Target, a DUF306 domain-containing protein from Kingella kingae: MIQGAYFILVLYFFAQKVINMIKTAGLWIAMSGIWAVCTVAAPREPKSDASSPRSLAVQWRVVDSSAIRADWARHRIVLDWRNLAQATADAGCNTLTYAVQADTNAQTVQIAVVASTLMACKSGMDIEMALGQALNQQTLHYQWDKADLILRHSNGTTWRLRKQ

Starting design, an 80-residue minibinder: QKRFYKPPYSDVEILQAKSLDEARRMLEEEFEQKRAALLAEYGDDDDDNEELVEKYLAEYEQKMNNKLQLVKMRLEAEQQ

The predicted pose of the binder on its target:
Amino acid sequence: MIQGAYFILVLYFFAQKVINMIKTAGLWIAMSGIWAVCTVAAPREPKSDASSPRSLAVQWRVVDSSAIRADWARHRIVLDWRNLAQATADAGCNTLTYAVQADTNAQTVQIAVVASTLMACKSGMDIEMALGQALNQQTLHYQWDKADLILRHSNGTTWRLRKQ
Amino acid sequence: QKRFYKPPYSDVEILQAKSLDEARRMLEEEFEQKRAALLAEYGDDDDDNEELVEKYLAEYEQKMNNKLQLVKMRLEAEQQ
Repeated sequence: MIQGAYFILVLYFFAQKVINMIKTAGLWIAMSGIWAVCTVAAPREPKSDASSPRSLAVQWRVVDSSAIRADWARHRIVLDWRNLAQATADAGCNTLTYAVQADTNAQTVQIAVVASTLMACKSGMDIEMALGQALNQQTLHYQWDKADLILRHSNGTTWRLRKQ
Repeated sequence: QKRFYKPPYSDVEILQAKSLDEARRMLEEEFEQKRAALLAEYGDDDDDNEELVEKYLAEYEQKMNNKLQLVKMRLEAEQQ
């Protein structure tokens, strides 16, 4: 399990470069080529995938956790999963950076080694520590409660995330 | 939220270090600076503050080890 997290992180760095190259190279050229050929086949494209309300790849706000007590409205902790290969968490003082590998069949997310900025602040460092411990090299089971994402750690604690 | 310490290196600079020794030296420099900043902020003779400083320094060592692990993984991947 830990060795799998290492390989995911290595692939993550290389995937980041490929994704960035696709964004810069592909924006204008692919659009002009499609409408000359695909007027008949275009309606078959699965349009609902990009607009699914249950995508993991969104910005999340922590609204509750059993791992640590906090005023979540005041602290406003954000996990930015819009790019799972390069996800972040704004833990108030520091930013956590990590890769997320989702298995939608098993309903798990596997998080590799968490990197963090190393500032010190007068408040929020306890929440940052709890969040880092919940994520660093952990596999979390997830389930949906309506639009909320519930992450469950193997120690029984949970984190409730709400889309921003 | 008032920041009282900011490290001199970004995560990118550390993670792209050319060797594990270089990354370690950068992180050790940041550790000494963070220790000094924590002691300046919480260094009064309050027993609760001493425990808090030790807790934050222990967490910093874990974060340092995490980054060294990432550097080691990158360097190993580049050898292939």

The site centers on a target loop running from Val113 to Ser123 and the helix that follows it, which carries Met125, Glu128 and Met129. The binder lays its N-terminal loop along target residues 118 to 122, and its second and third helices add contacts around them. All structures and outcomes here are computed predictions, not laboratory measurements. Each design alters the parent, meaning the best binder so far, and is compared with it.

## Design 1: positions 5 and 59

Following Tyr5 to Phe and Glu59 to Arg, the complex shows severely impaired predicted binding. In the parent, Tyr5 rests against target Met119 and makes a backbone hydrogen bond with target Ala120. Glu59, on the third helix, touches target Met129 and sits near the like charge of target Glu128. Arginine might seem a remedy for that repulsion, and phenylalanine removes only a hydroxyl, yet no reliable bound arrangement emerges. The contacts do not explain why, and both changes are dropped.

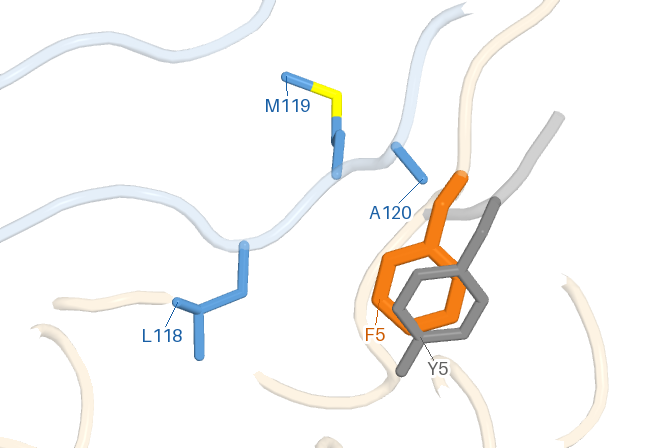
Tyr5 to Phe, laid onto the parent's pose near target Leu118, Met119 and Ala120, with the old side chain gray, the new one orange and target residues blue. These views use one predicted model apiece and draw its polar contacts as dashes; only those that persist from model to model count as bonds in the text.

## Design 2: positions 27 and 41

Introduced into the parent, Leu27 to Ala and Glu41 to Asp produce a large loss in predicted binding. Both lie on the second helix, where Leu27 grazes target Leu118 and Glu41 forms a salt bridge with target Lys122. Aspartate keeps the charge with less reach, while alanine removes nonpolar bulk that may support the binder's fold. Either could matter, but the variant has no dependable placement to inspect. The parent stays.

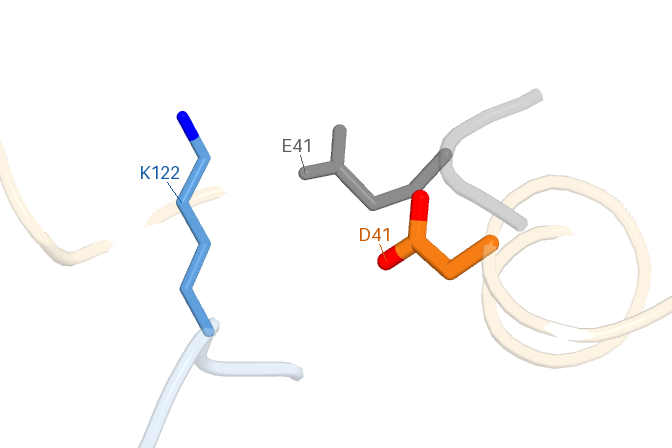
Glu41 to Asp, shown with target Lys122.

## Design 3: positions 41 and 60

The variant with Glu41 to Tyr and Tyr60 to Phe is computed to be stabilizing for binding. Tyr41 trades the salt bridge for packing against target Lys122, whose long hydrocarbon stem can accommodate a ring. Phe60, on the third helix, keeps its contact with target Leu118, a nonpolar partner with no use for a hydroxyl. Elsewhere, binder Tyr5 gains contact with target Ala120 and binder Tyr42 with target Met125, while binder Gln1 leaves target Cys121. The credit cannot be divided, but the salt bridge appears dispensable. Both changes pass into the new parent.

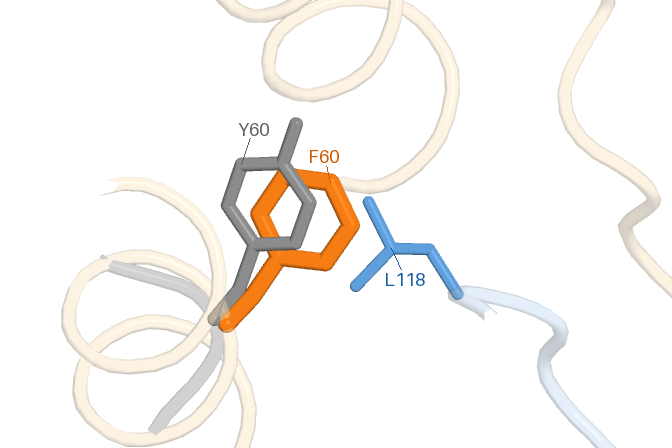
Tyr60 to Phe beside target Leu118, with the old binder laid onto the new pose.

## Design 4: positions 4 and 27

The model says that Phe4 to Val with Leu27 to Met greatly weakens the interface. In the parent's N-terminal loop, Phe4 hydrogen bonds through its backbone to target Ala120 and lies against target Ala120, Cys121, Lys122 and Met125. Valine is probably too small to cover that surface. However, the variant finds no convincing pose, and Leu27, at the edge of target Leu118, has now been replaced in both designs that alter it without success. Neither change can be blamed alone, and neither is kept.

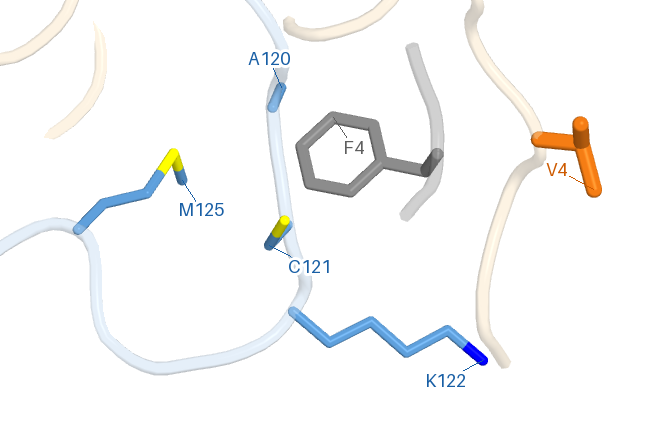
Phe4 to Val, laid onto the parent's pose near target Ala120, Cys121, Lys122 and Met125.

## Design 5: position 1

Relative to the parent, Gln1 to Asn is predicted to bind better. Glutamine at the tip of the chain only brushes target Lys122. Asparagine settles against target Cys121 and hydrogen bonds to both the backbone and side chain of target Ser123. The shorter amide seems to place its polar atoms where the target loop can meet them. Although binder Lys34 loses its contact with target Ala120, this single change improves the prediction and is carried forward.

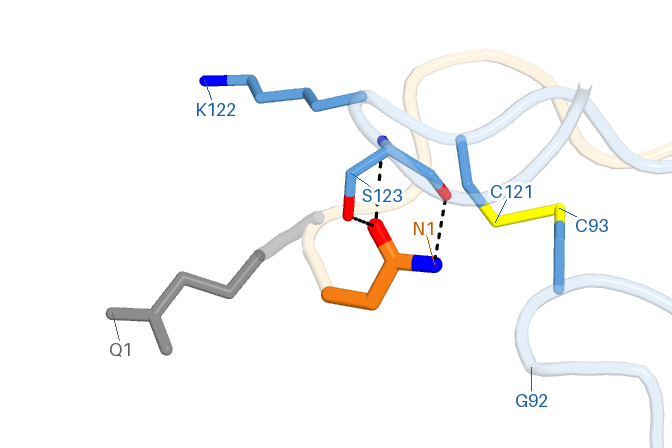
Gln1 to Asn near target Cys121, Lys122 and Ser123, with the old binder laid onto the new pose.

## Design 6: positions 7 and 66

After Pro7 to Ile and Asn66 to Leu, modelled binding is greatly impaired. Pro7 lies against target Leu118 and Met119 and restricts the backbone of the binder's loop. Asn66, on the third helix, touches target Val113 and hydrogen bonds to target Asn136 and the backbone of target Val114. Leucine's side chain cannot make those bonds, and isoleucine lacks proline's rigidity. Either loss might explain why no trustworthy complex is found. Both changes are discarded.

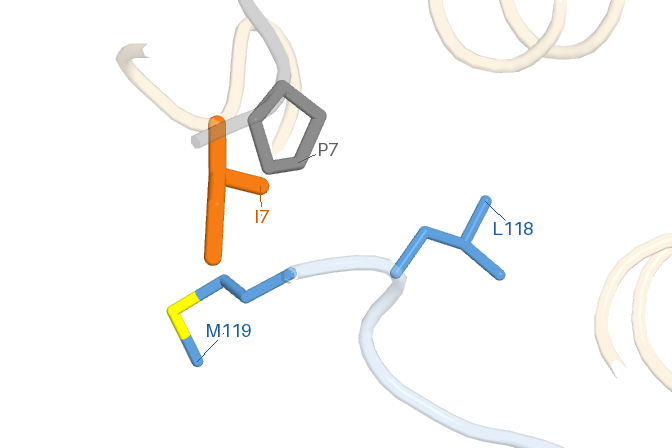
Pro7 to Ile, laid onto the parent's pose beside target Leu118 and Met119.

## Design 7: position 59

Placed in the parent, Glu59 to Asn yields a predicted gain in binding. Both residues lie against target Met129, and binder Asp11 loses contact with target Thr117, so the contacts offer no clear explanation. Removing a negative charge near target Glu128 may help. Arginine also removed that charge in design 1, but it is larger and came with a second change, so only the small neutral amide has support. Asn59 joins the parent.

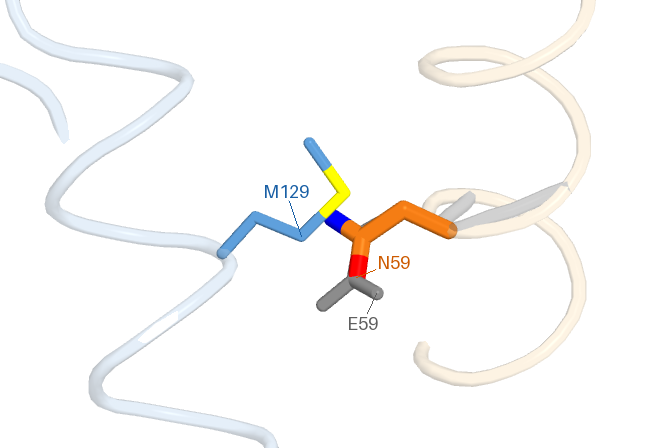
Glu59 to Asn beside target Met129, with the old binder laid onto the new pose.

## Design 8: positions 2 and 11

The pairing of Lys2 to Glu and Asp11 to Val is predicted to stabilize binding. Position 2 keeps its backbone hydrogen bond and packing with target Lys122, and now adds a salt bridge where two lysines had been neighbors. On the first helix, Asp11 only skims target Ser116 and Thr117, whereas Val11 rests on that threonine, which offers a methyl group to a nonpolar partner. Binder Lys63 loses its hold on target Ser116, and binder Gln16 on target Ala5. Both changes are plausible contributors, and both are retained.

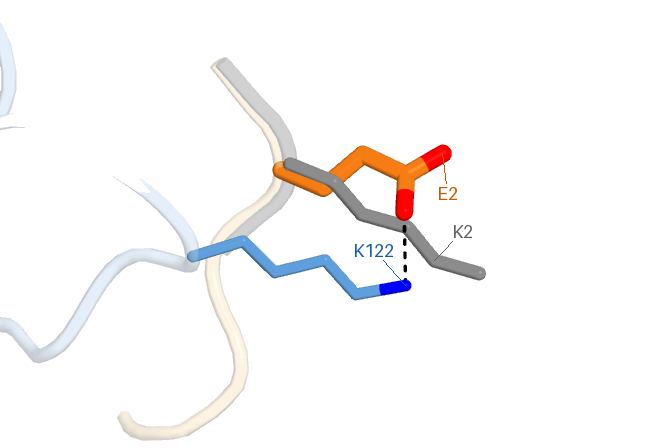
Lys2 to Glu, shown with target Lys122.

## Design 9: positions 5 and 63

According to the model, Tyr5 to Leu with Lys63 to Gln weakens the interface sharply. Leu5 keeps the backbone hydrogen bond to target Ala120 and also packs against it. On the third helix, Gln63 touches target Ser116 and bonds to its backbone, but gives up lysine's contact with target Leu118 and its salt bridge to target Glu128. Binder Asn1 gains a bond to the backbone of target Gly92, while binder Tyr42 leaves target Met125. The lost charge pair is a reasonable suspect, though Tyr5 was also replaced in design 1, with a similar outcome. The parent stands.

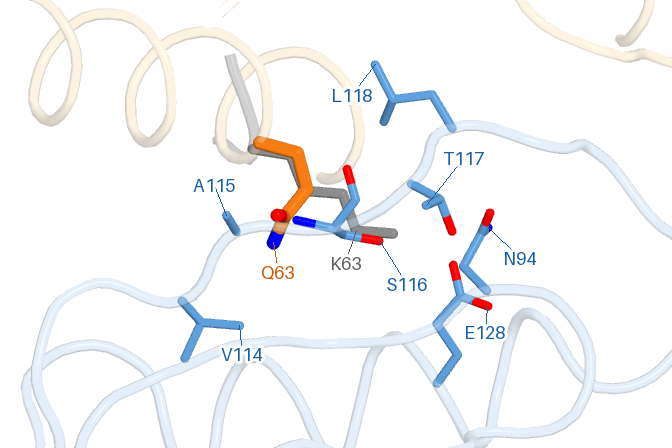
Lys63 to Gln, shown with target Ser116, Leu118 and Glu128.

## Design 10: positions 34 and 67

Compared with the parent, Lys34 to Phe with Lys67 to Phe is expected to bind better. Lys34, on the second helix, hydrogen bonds to the backbone of target Met119, while its replacement lies on target Ala120. Lys67, on the third helix, bonds to the backbone of target Ser116 and touches target Leu118, while Phe67 covers both. Binder Lys63 also regains contact with target Ser116. Burying this largely nonpolar stretch under rings may be worth more than the bonds from flexible, charged lysines. The two changes are adopted together.

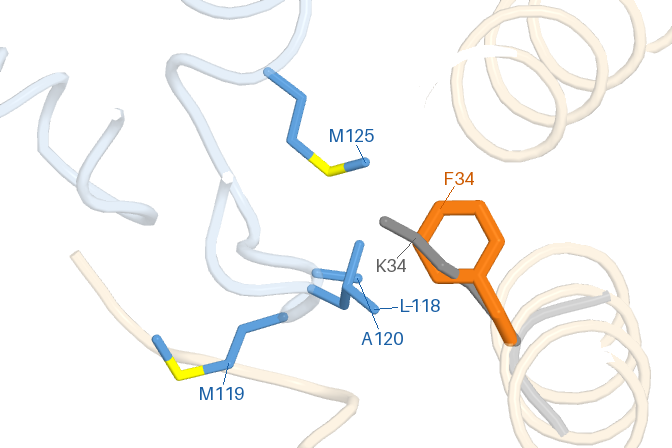
Lys34 to Phe near target Leu118, Met119, Ala120 and Met125, with the old binder laid onto the new pose.

## Design 11: positions 3 and 73

Following Arg3 to Lys and Met73 to Gln, predicted binding is essentially unchanged. In the N-terminal loop, lysine touches target Met119 and Cys121 just as arginine does, suggesting that either long side chain serves. Met73, late in the third helix, makes only glancing contact with target Val18, and glutamine has no lasting partner. Neither change is taken up.

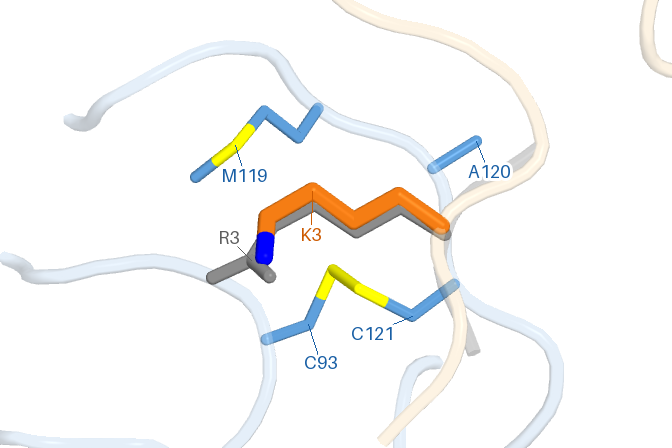
Arg3 to Lys, shown with target Cys93, Met119, Ala120 and Cys121.

## Design 12: positions 73 and 79

Introduced together, Met73 to Gln and Gln79 to Ala produce no appreciable shift in computed binding. Position 73 again loses its marginal touch on target Val18. Position 79, near the end of the same helix, has no persistent target contact with either side chain, so there is little to gain or lose. The parent is kept.

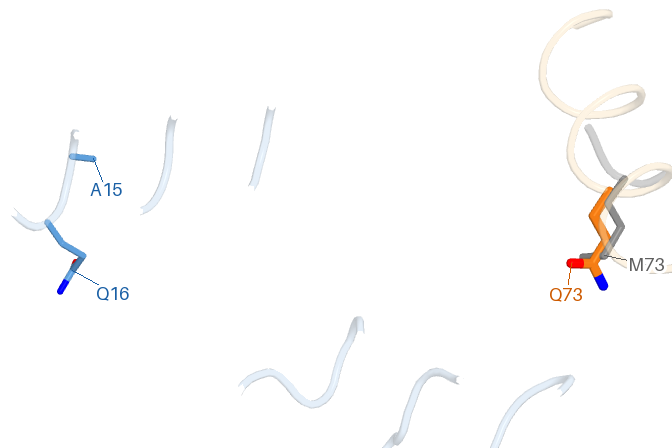
Met73 to Gln, shown with target Ala15 and Gln16.

## Design 13: positions 18 and 73

The variant with Lys18 to Pro and Met73 to Gln is roughly neutral for predicted binding. Position 18 lies in a binder loop, where proline is often easier to accommodate than in a helix, and engages the target neither before nor after. Gln73 again finds no regular partner. The binder shifts on the target without a clear benefit, and the parent remains.

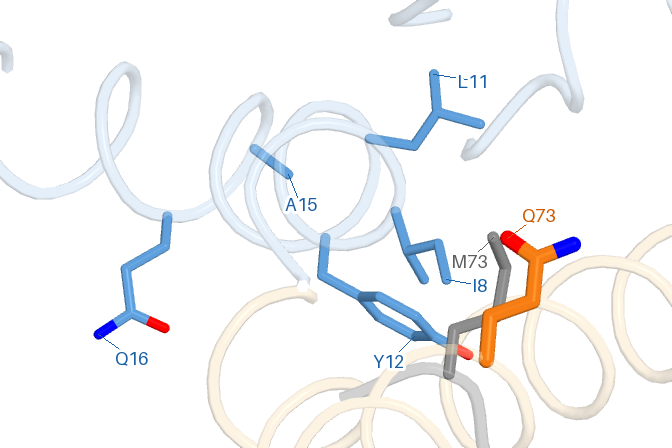
Met73 to Gln, shown with target Ile8, Leu11, Tyr12, Ala15 and Gln16.

## Design 14: positions 31 and 73

The model suggests that Phe31 to Arg with Met73 to Gln leaves the interface about as strong as before. Neither residue at position 31, on the second helix, holds a target contact, and neither does Gln73. Elsewhere, target Asp126 gains a salt bridge from binder Lys55 and both a hydrogen bond and packing from binder Tyr56. Extra contacts evidently need not improve a prediction, and these changes are set aside.

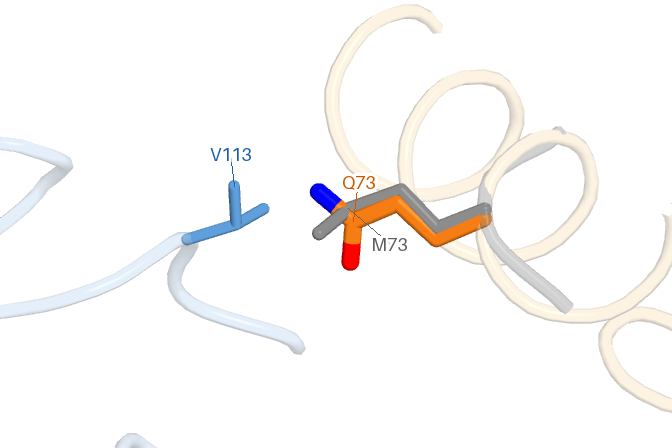
Met73 to Gln, shown with target Val113, with the old binder laid onto the new pose.

## Design 15: positions 7 and 70

Relative to the parent, Pro7 to Asp with Leu70 to Phe is predicted to bind worse. Asp7 keeps contact with target Leu118 and hydrogen bonds to its backbone, but loses target Met119. Phe70, on the third helix, retains leucine's contact with target Val113 and extends to target Ala115. The binder shifts, and its Lys63 leaves target Ser116. As in design 6, losing proline may loosen the loop, although the larger ring could also displace the helix. Neither change is kept.

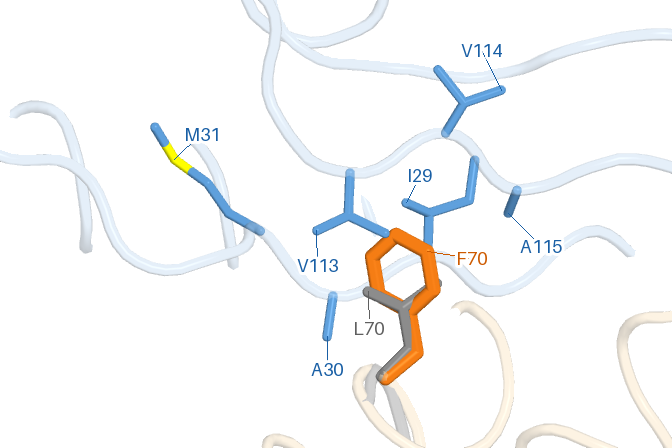
Leu70 to Phe near target Val113, Val114 and Ala115, with the old binder laid onto the new pose.

## What the target asks of a binder

The best binder overall is design 10: NERFYKPPYSVVEILQAKSLDEARRMLEEEFEQFRAALLAYYGDDDDDNEELVEKYLANFEQKMNNFLQLVKMRLEAEQQ

It carries Asn1, Glu2, Val11, Phe34, Tyr41, Asn59, Phe60 and Phe67. Its interface is modelled with confidence, and its predicted binding is far better than that of the starting design.

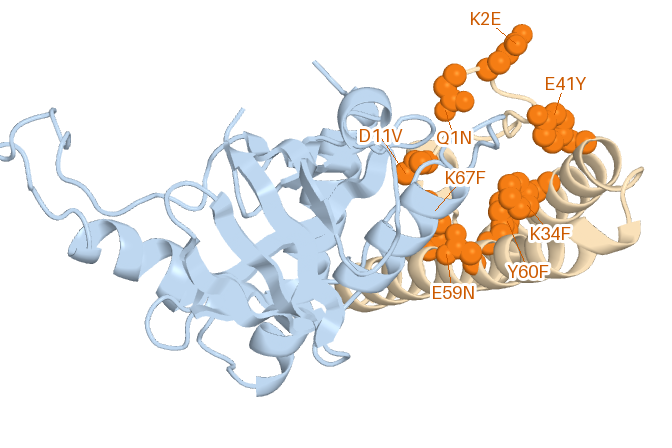
The final complex, with the target pale blue, the binder pale orange and side chains that differ from the start as orange spheres.

The predictions favor a binder loop that pairs with the backbone of target Ala120 and Lys122 through positions 2, 4 and 5. A short amide at position 1 suits target Ser123, and an acid at position 2 complements target Lys122. Around this loop they favor nonpolar cover: rings at 60 and 67 over target Leu118, at 34 over target Ala120 and at 41 along target Lys122, with valine at 11 against target Thr117. They also prefer neutral asparagine to glutamate at 59, beside target Met129. Only the changes at 1 and 59 are tested singly.

The predictions argue against shrinking Phe4, replacing Tyr5, Pro7 or Leu27, or removing the polar groups with which binder Lys63 meets target Glu128 and binder Asn66 meets target Val114 and Asn136, although each warning rests on paired changes. Binder positions 18, 31, 73 and 79 appear tolerant of the changes tried, as does lysine at 3. The favored design keeps its loop pairing and polar anchors while covering the nonpolar middle of the site.